Scientist: A tyrosine sits in a target loop, amid a site crowded with arginines. The target is a Streptomyces ferric uptake regulator family protein, and the design is a 69-residue minibinder with three helices.

Target: MITPPRWGCAEWRRENLLAAISEQGGEWTVGRVKQIYRRWLRRHIYRHTIRLDLARLHRDGHLDRHGDGTPRRFYTLRQEGATS

Starting binder: SEALLNAVDNANSDYDNSVMEQVMAGVPEGDGEDGDAVERAALAAASPELLERFLRMTRLFDEMRDALQ

In silico complex, binder last:
């Protein structure tokens, strides 16, 4: 029997993360994601993994990235039709 | 392909969290902006060799992603 991954699979995490961002809106930092992942997975998910999840959603066109060049990076939901 | 990118992401996160769970045992960590610094310091304090390996593995995963895109 194959057990689920200990930290959830990346696809599941990102699908649920995007749904939550879409529903709640606002600014999403690694810290904010960490709190919601703790609730869903009942495990501590470390910051590098959270950064990978957010970066993938950004690369796939779902999020806008902010705070480049600062210690405070955050993401917001990309609005449909807001392309350059 | 997306399936291969997902496989790399899963391998990366499994590696990262396995290492950090061991290193961060008993270490207080805030949810603030300083968390990256705390994690890096804990990794270095556990072993300079482990820190070097962790960074090298991170680079390897990044290179695998780049090759798949």
């Amino acid at each position: 029997m194959i057990t689920p991954p200990r930290w959830g699979c990346a696809e599941w995490r990102r699908e649920n993360l995007l749904a939550a961002i879409s529903e709640q809106g606002g600014e999403w930092t690694v810290g904010r994601v960490k709190q919601i992942y703790r609730r869903w997975l009942r495990r501590h998910i470390y910051r590098h993994t959270i950064r990978l999840d957010l970066a993938r959603l950004h690369r796939d066109g779902h999020l806008d990235r902010h705070g480049d060049g600062t210690p405070r990076r955050f993401y917001t939901l990309r609005q449909e039709g807001a392309t350059s | 392909s997306e399936a291969l990118l997902n496989a790399v992401d899963n391998a990366n996160s499994d590696y990262d969290n396995s290492v950090m769970e061991q290193v961060m045992a008993g270490v207080p960590e805030g949810d603030g902006e300083d968390g990256d610094a705390v994690e890096r310091a804990a990794l270095a304090a556990a072993s300079p060799e482990l820190l070097e390996r962790f960074l090298r593995m991170t680079r390897l995963f990044d290179e695998m992603r780049d090759a798949l895109q």

Colleague: Every structure and binding effect we discuss is computed, not measured.

Scientist: What do the binder swaps D9S in helix 1 and E39A in helix 2 do?

Colleague: Computed binding goes down sharply. D9 forms salt bridges with target R14 and R56, and E39 rests against target R47. The mutant has no reliable placement. Removing acids beside arginines is a plausible cause, but either swap could be responsible.

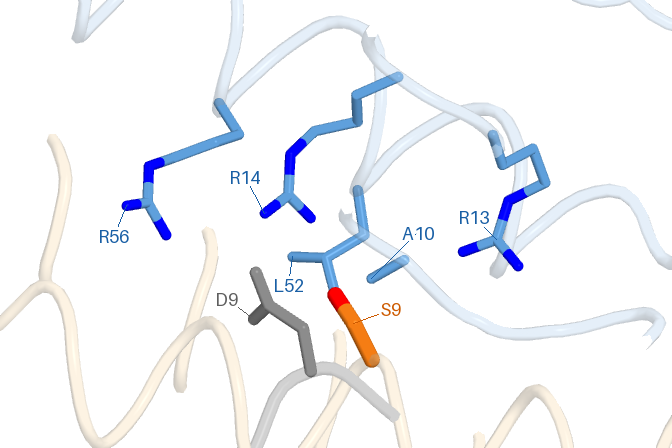
D9S, with the old side chain gray, the new one orange, and target residues including R14 and R56 blue. Throughout, dashed lines are the polar contacts of just the one model drawn; some don't hold up in repeat predictions, and the text doesn't count them.

Scientist: And E21R, in helix 1?

Colleague: Computed binding goes far down. E21 pairs with target R6, and reversing its charge probably turns attraction into repulsion. No dependable complex emerges, so the starting design remains the current lead.

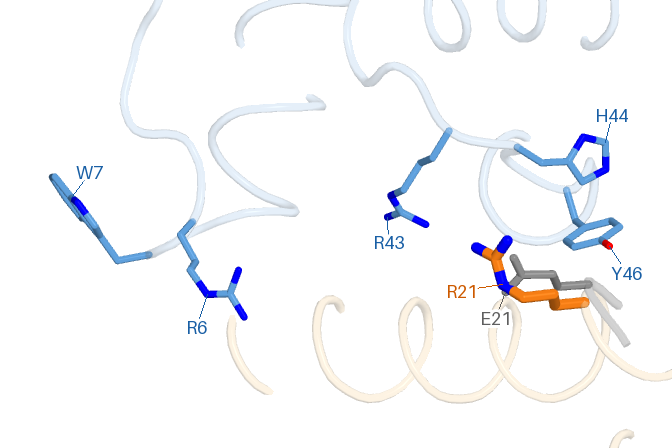
E21R near target R6, R43 and Y46.

Scientist: What about E2K with D16T, both in helix 1?

Colleague: Computed binding goes up, making this the current lead. E2 has a salt bridge to target R56 but also lies near the like-charged target D60, whereas K2 only grazes R56. T16 stays against target H48 and hydrogen-bonds to target T49, where D16 bonds to H48. Elsewhere, binder S13 gains a hydrogen bond to target R13. Neither swap can be credited alone.

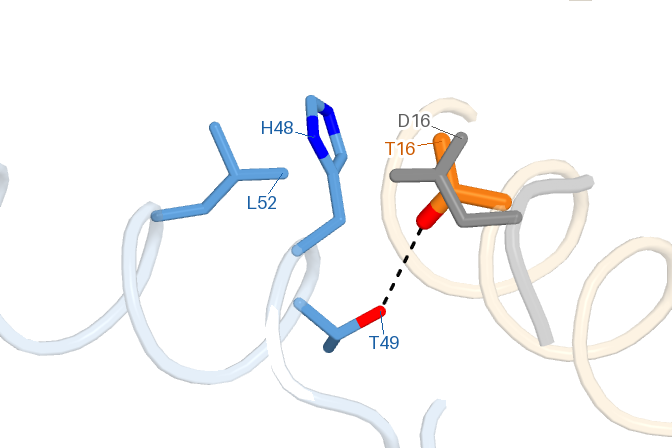
D16T beside target H48, T49 and L52.

Scientist: With those carried forward, how does E21N fare?

Colleague: It sends computed binding down steeply, and the mutant cannot be placed with confidence. In the current lead E21 only brushes target R43 and Y46, so direct contacts explain little. Its charge may matter at longer range.

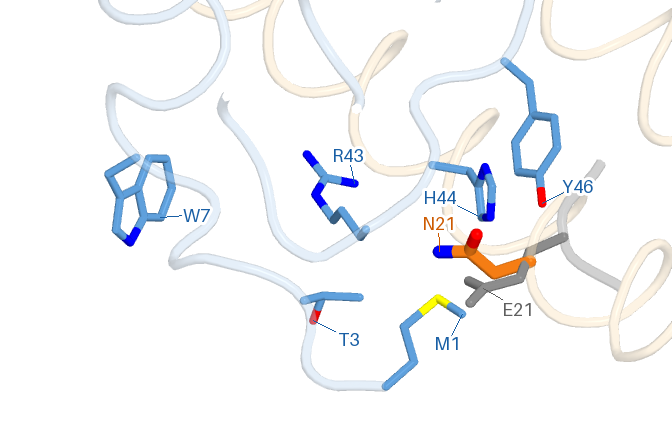
E21N with target R43, H44 and Y46.

Scientist: Suppose the swap is E39W?

Colleague: Computed binding goes down a long way. E39 now pairs with target K34, lies against target Y46 and R47, and hydrogen-bonds to the R47 backbone. A bulky, neutral indole probably cannot stand in for that carboxylate, though the mutant's position is uncertain.

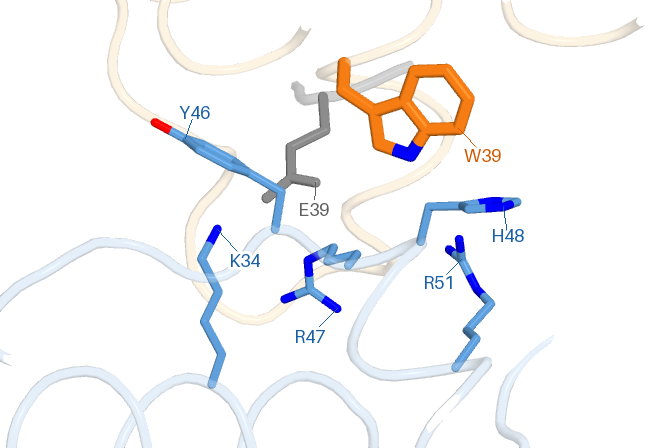
E39W laid onto the earlier design's pose, near target K34, Y46 and R47.

Scientist: What happens with G30R and A46S, in the binder's loops?

Colleague: Computed binding goes up substantially, and both join the current lead. Neither original residue holds a lasting contact, nor does S46. R30 hydrogen-bonds to target R47 through its own backbone, and binder E39 gains a salt bridge to R47. Replacing a flexible glycine might settle the loop, but the two swaps' effects are not separated.

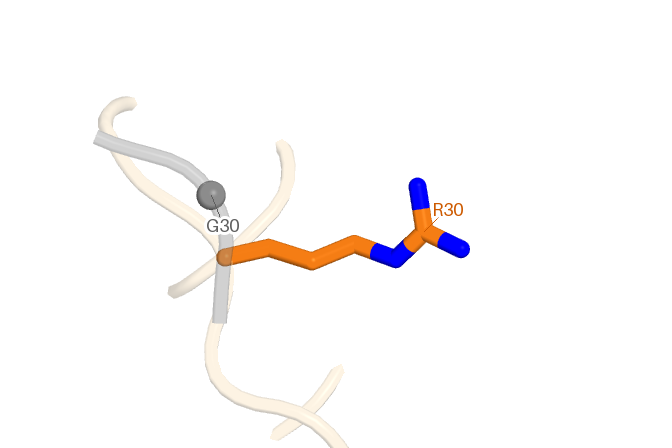
G30R, with no target residue close enough to draw.

Scientist: How about N17F, in helix 1?

Colleague: Down goes computed binding, by a wide margin. N17 hydrogen-bonds to target T49 and to the backbone of target H44 and Y46. F17 keeps only the packing against target I45. An amide can donate and accept hydrogen bonds, and a phenyl ring apparently cannot make up for that.

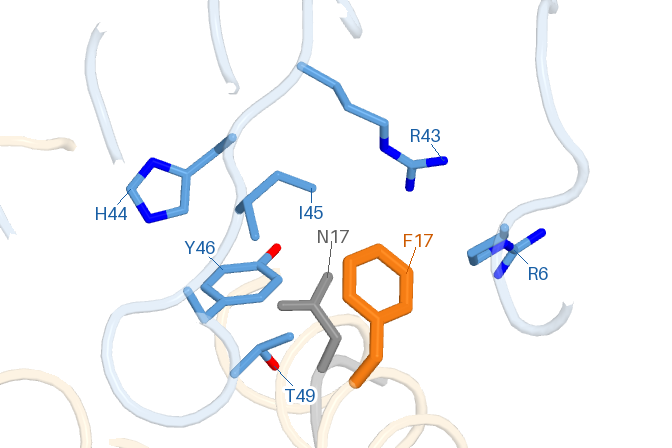
N17F among target H44, I45, Y46 and T49.

Scientist: And S13D plus E21G, along the same helix?

Colleague: Computed binding goes down heavily, with no trustworthy bound arrangement. S13 hydrogen-bonds to target R13, while E21 now forms a salt bridge with target R43 and leans on target Y46. Glycine removes that side chain and may loosen the helix, so the effect of S13D itself stays unknown.

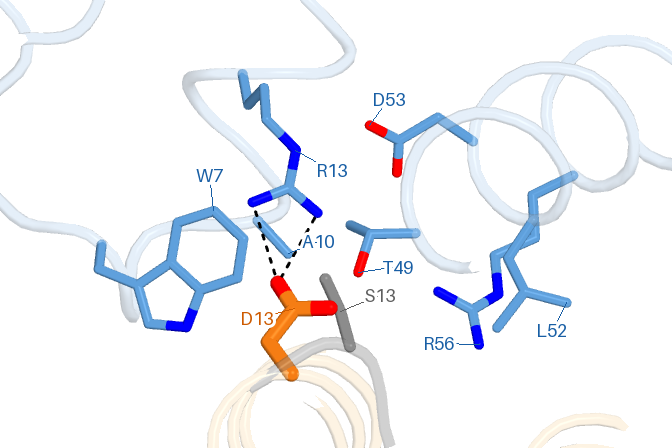
S13D near target R13, T49 and D53.

Scientist: What does E21D do?

Colleague: It takes computed binding far down. D21 touches and hydrogen-bonds to target Y46, but the salt bridge to target R43 is gone, as is the one between binder E39 and target R47. Aspartate keeps the charge but is one carbon shorter, suggesting that reach matters too.

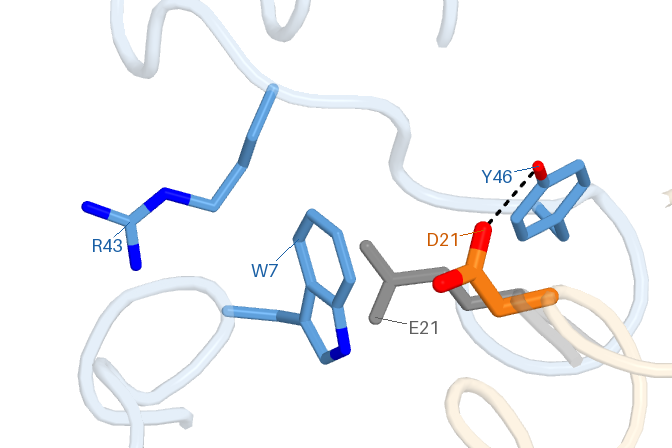
E21D with target W7, R43 and Y46.

Scientist: What of M24F in helix 1, with E29T in the following loop?

Colleague: Computed binding goes down markedly. M24 lies against target Y46, and E29 pairs with target K34 and R38. The mutant has no convincing placement. A rigid ring might fit less well than flexible methionine, or the missing charge might be the cause.

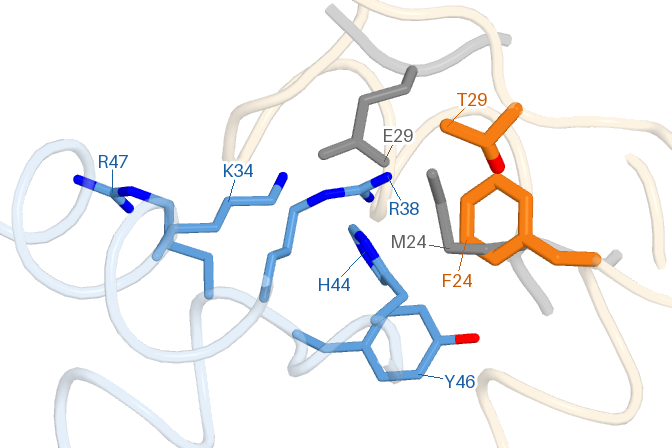
E29T and M24F near target K34, R38, H44 and Y46.

Scientist: And L50F, in helix 3?

Colleague: Computed binding goes up, and this mutant becomes the current lead. Neither leucine nor phenylalanine here stays in touch with the target, so direct contacts don't explain it. Binder E39 gains hydrogen bonds to target H48 while losing its bridge to target K34, and binder R30 loses its backbone bond. Altered packing within the binder is one possibility.

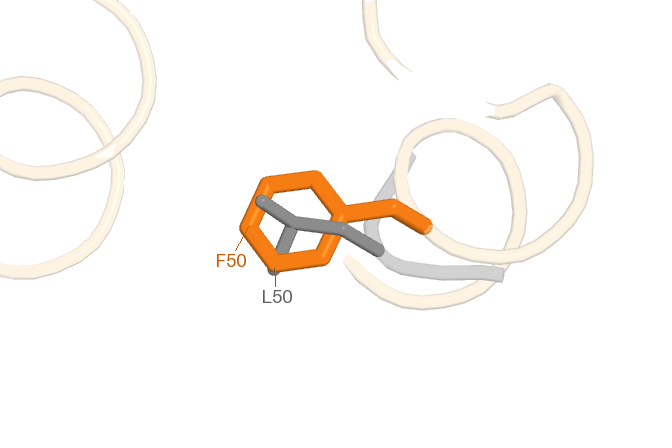
L50F, with no target residue near enough to show.

Scientist: How does R65L, also in helix 3, turn out?

Colleague: Computed binding goes down sharply. R65 rests against target R59 despite their shared charge, whereas L65 hardly reaches it. Binder D9 also loses its salt bridge to R59. Arginines can stack, and that packing may outweigh the repulsion.

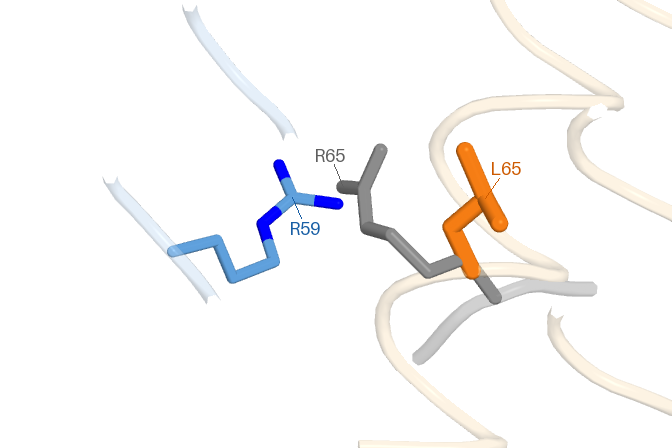
R65L beside target R59.

Scientist: What about N6F in helix 1 and G35A in helix 2?

Colleague: The pair drives computed binding far down and leaves the complex uncertain. N6 hydrogen-bonds to target E11 and R56, which phenylalanine's side chain cannot do. G35 only skims target R47, so N6F is the likelier cause, though it isn't isolated.

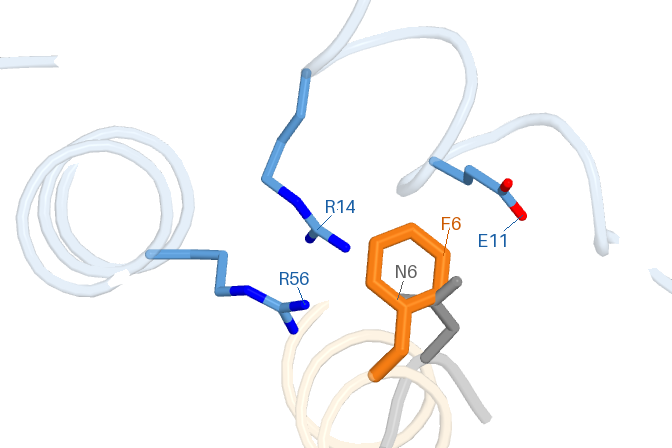
N6F with target E11, R14 and R56.

Scientist: And D9E with T16V?

Colleague: Computed binding goes down greatly. D9 bridges target R56 and R59, but the longer E9 keeps only R56. T16 nestles against target H48 and L52, while V16 merely grazes target T49. Either the acid's length or threonine's hydroxyl could be important for seating helix 1.

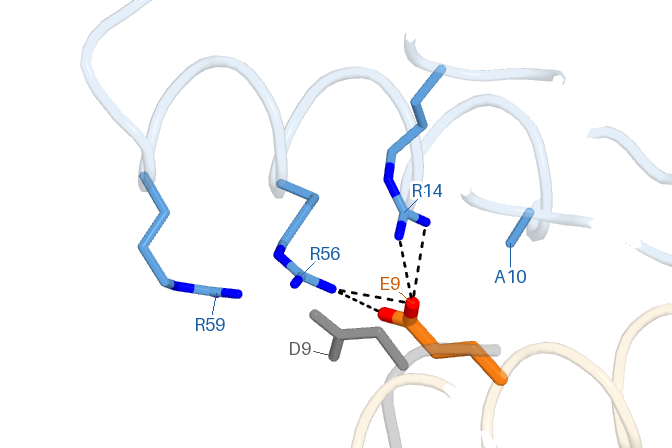
D9E near target R14, R56 and R59.

Scientist: What comes of E21Y together with R65Q?

Colleague: Computed binding goes a long way down. Y21 still lies against target Y46 but lacks the salt bridge to target R43, and Q65 scarcely meets target R59, where R65 packs. Both losses echo the single swaps at these positions, so both may contribute.

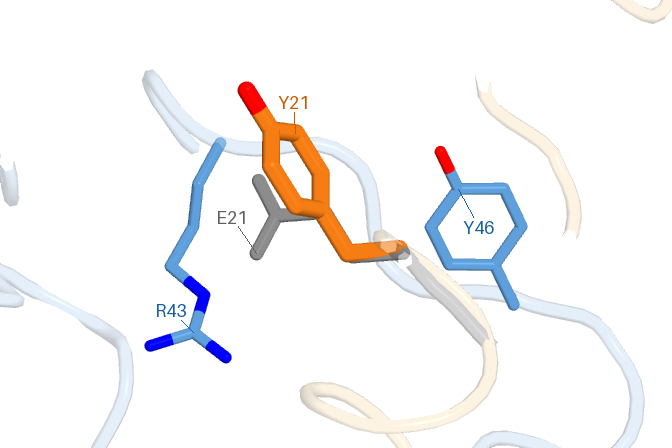
E21Y beside target R43 and Y46.

Scientist: How about D14V and E21L, both in helix 1?

Colleague: They bring computed binding down steeply, and no reliable pose appears. D14 only brushes target G8. Leucine cannot reproduce E21's pairing with target R43, which seems the stronger explanation, although valine is also a poor helix former.

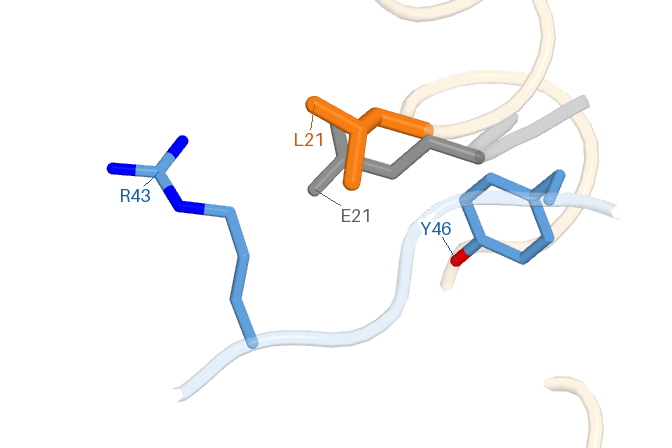
E21L with target R43 and Y46.

Scientist: And G35E with E39T, in helix 2?

Colleague: Computed binding goes down by a lot. Where G35 has almost no contact, E35 pairs with target K34, lies against target Y46 and R47, and bonds to the R47 backbone. But T39 loses E39's hold on target Y46, R47 and H48, and binder N6 and N10 lose hydrogen bonds to target E11. A glutamate one turn earlier apparently doesn't compensate.

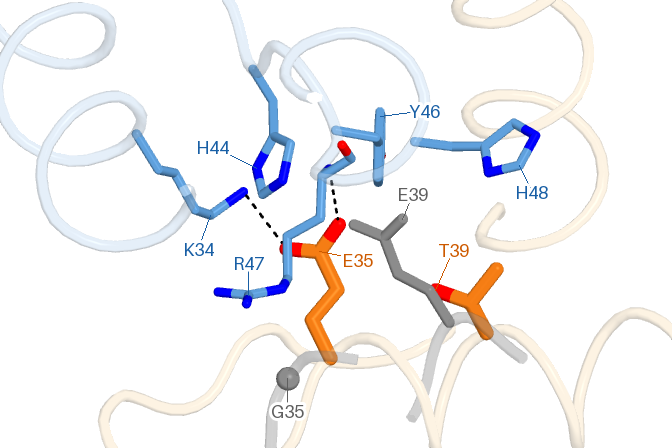
G35E and E39T near target K34, Y46, R47 and H48.

Scientist: What do N6Q and E39V do?

Colleague: Computed binding goes down severely, with no secure placement. Glutamine keeps N6's amide but lengthens it, perhaps misaligning the bonds to target E11 and R56. Valine's side chain cannot supply E39's hydrogen bonds to target R47 and H48. Their shares can't be separated.

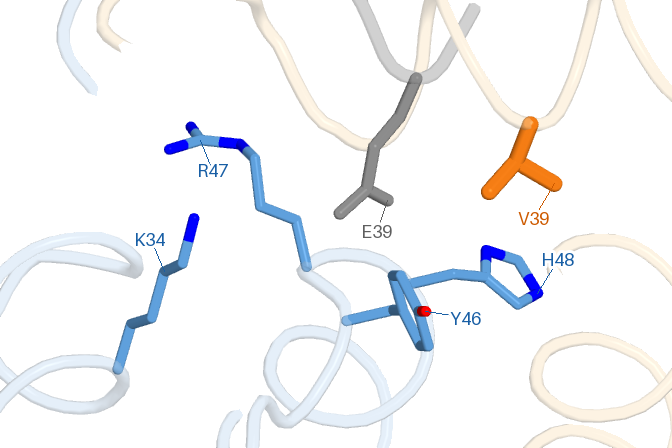
E39V beside target Y46, R47 and H48.

Scientist: Which design comes out best overall?

Colleague: The one carrying E2K, D16T, G30R, A46S and L50F. Its computed binding is far above the starting design's, and its interface is predicted with confidence.

Final binder: SKALLNAVDNANSDYTNSVMEQVMAGVPERDGEDGDAVERAALAASSPEFLERFLRMTRLFDEMRDALQ

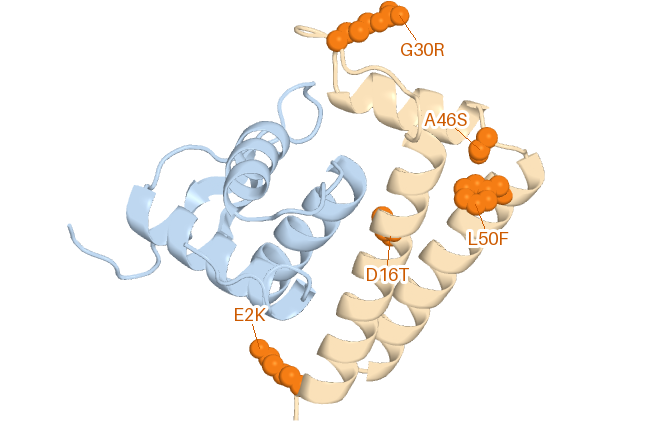
The whole final complex, with the target pale blue, the binder pale orange, and side chains that differ from the start as orange spheres.

Scientist: So what does this target want from a binder?

Colleague: The predictions favor acids of the right length facing its arginines. Binder position 21 is the clearest case: glutamate reaches target R43 while lying against target Y46, and even aspartate falls short. Binder D9 pairs with target R56 and R59, and binder D36 with target R47 and R51, though no swap tests D36. Glutamate is also favored at binder position 39, where it hydrogen-bonds to the backbone of target R47 and H48.

They also favor compact polar side chains along helix 1. Binder N17 bonds to the target's loop backbone, N6 to target E11 and R56, and S13 to target R13, while binder T16 fits against target H48 and L52. Of those, only N17 is changed on its own. Binder M20 and M24 add flexible, nonpolar packing around target Y46, and arginine is preferred at binder position 65, beside target R59.

The predictions argue against removing or resizing the acids at binder positions 9, 21 and 39, replacing hydrogen-bonding asparagines with aromatic rings, and assuming that every like-charge pair needs fixing. The gains in computed binding come from mutants that keep those acids and asparagines, mostly through swaps at the edge of the interface or away from it.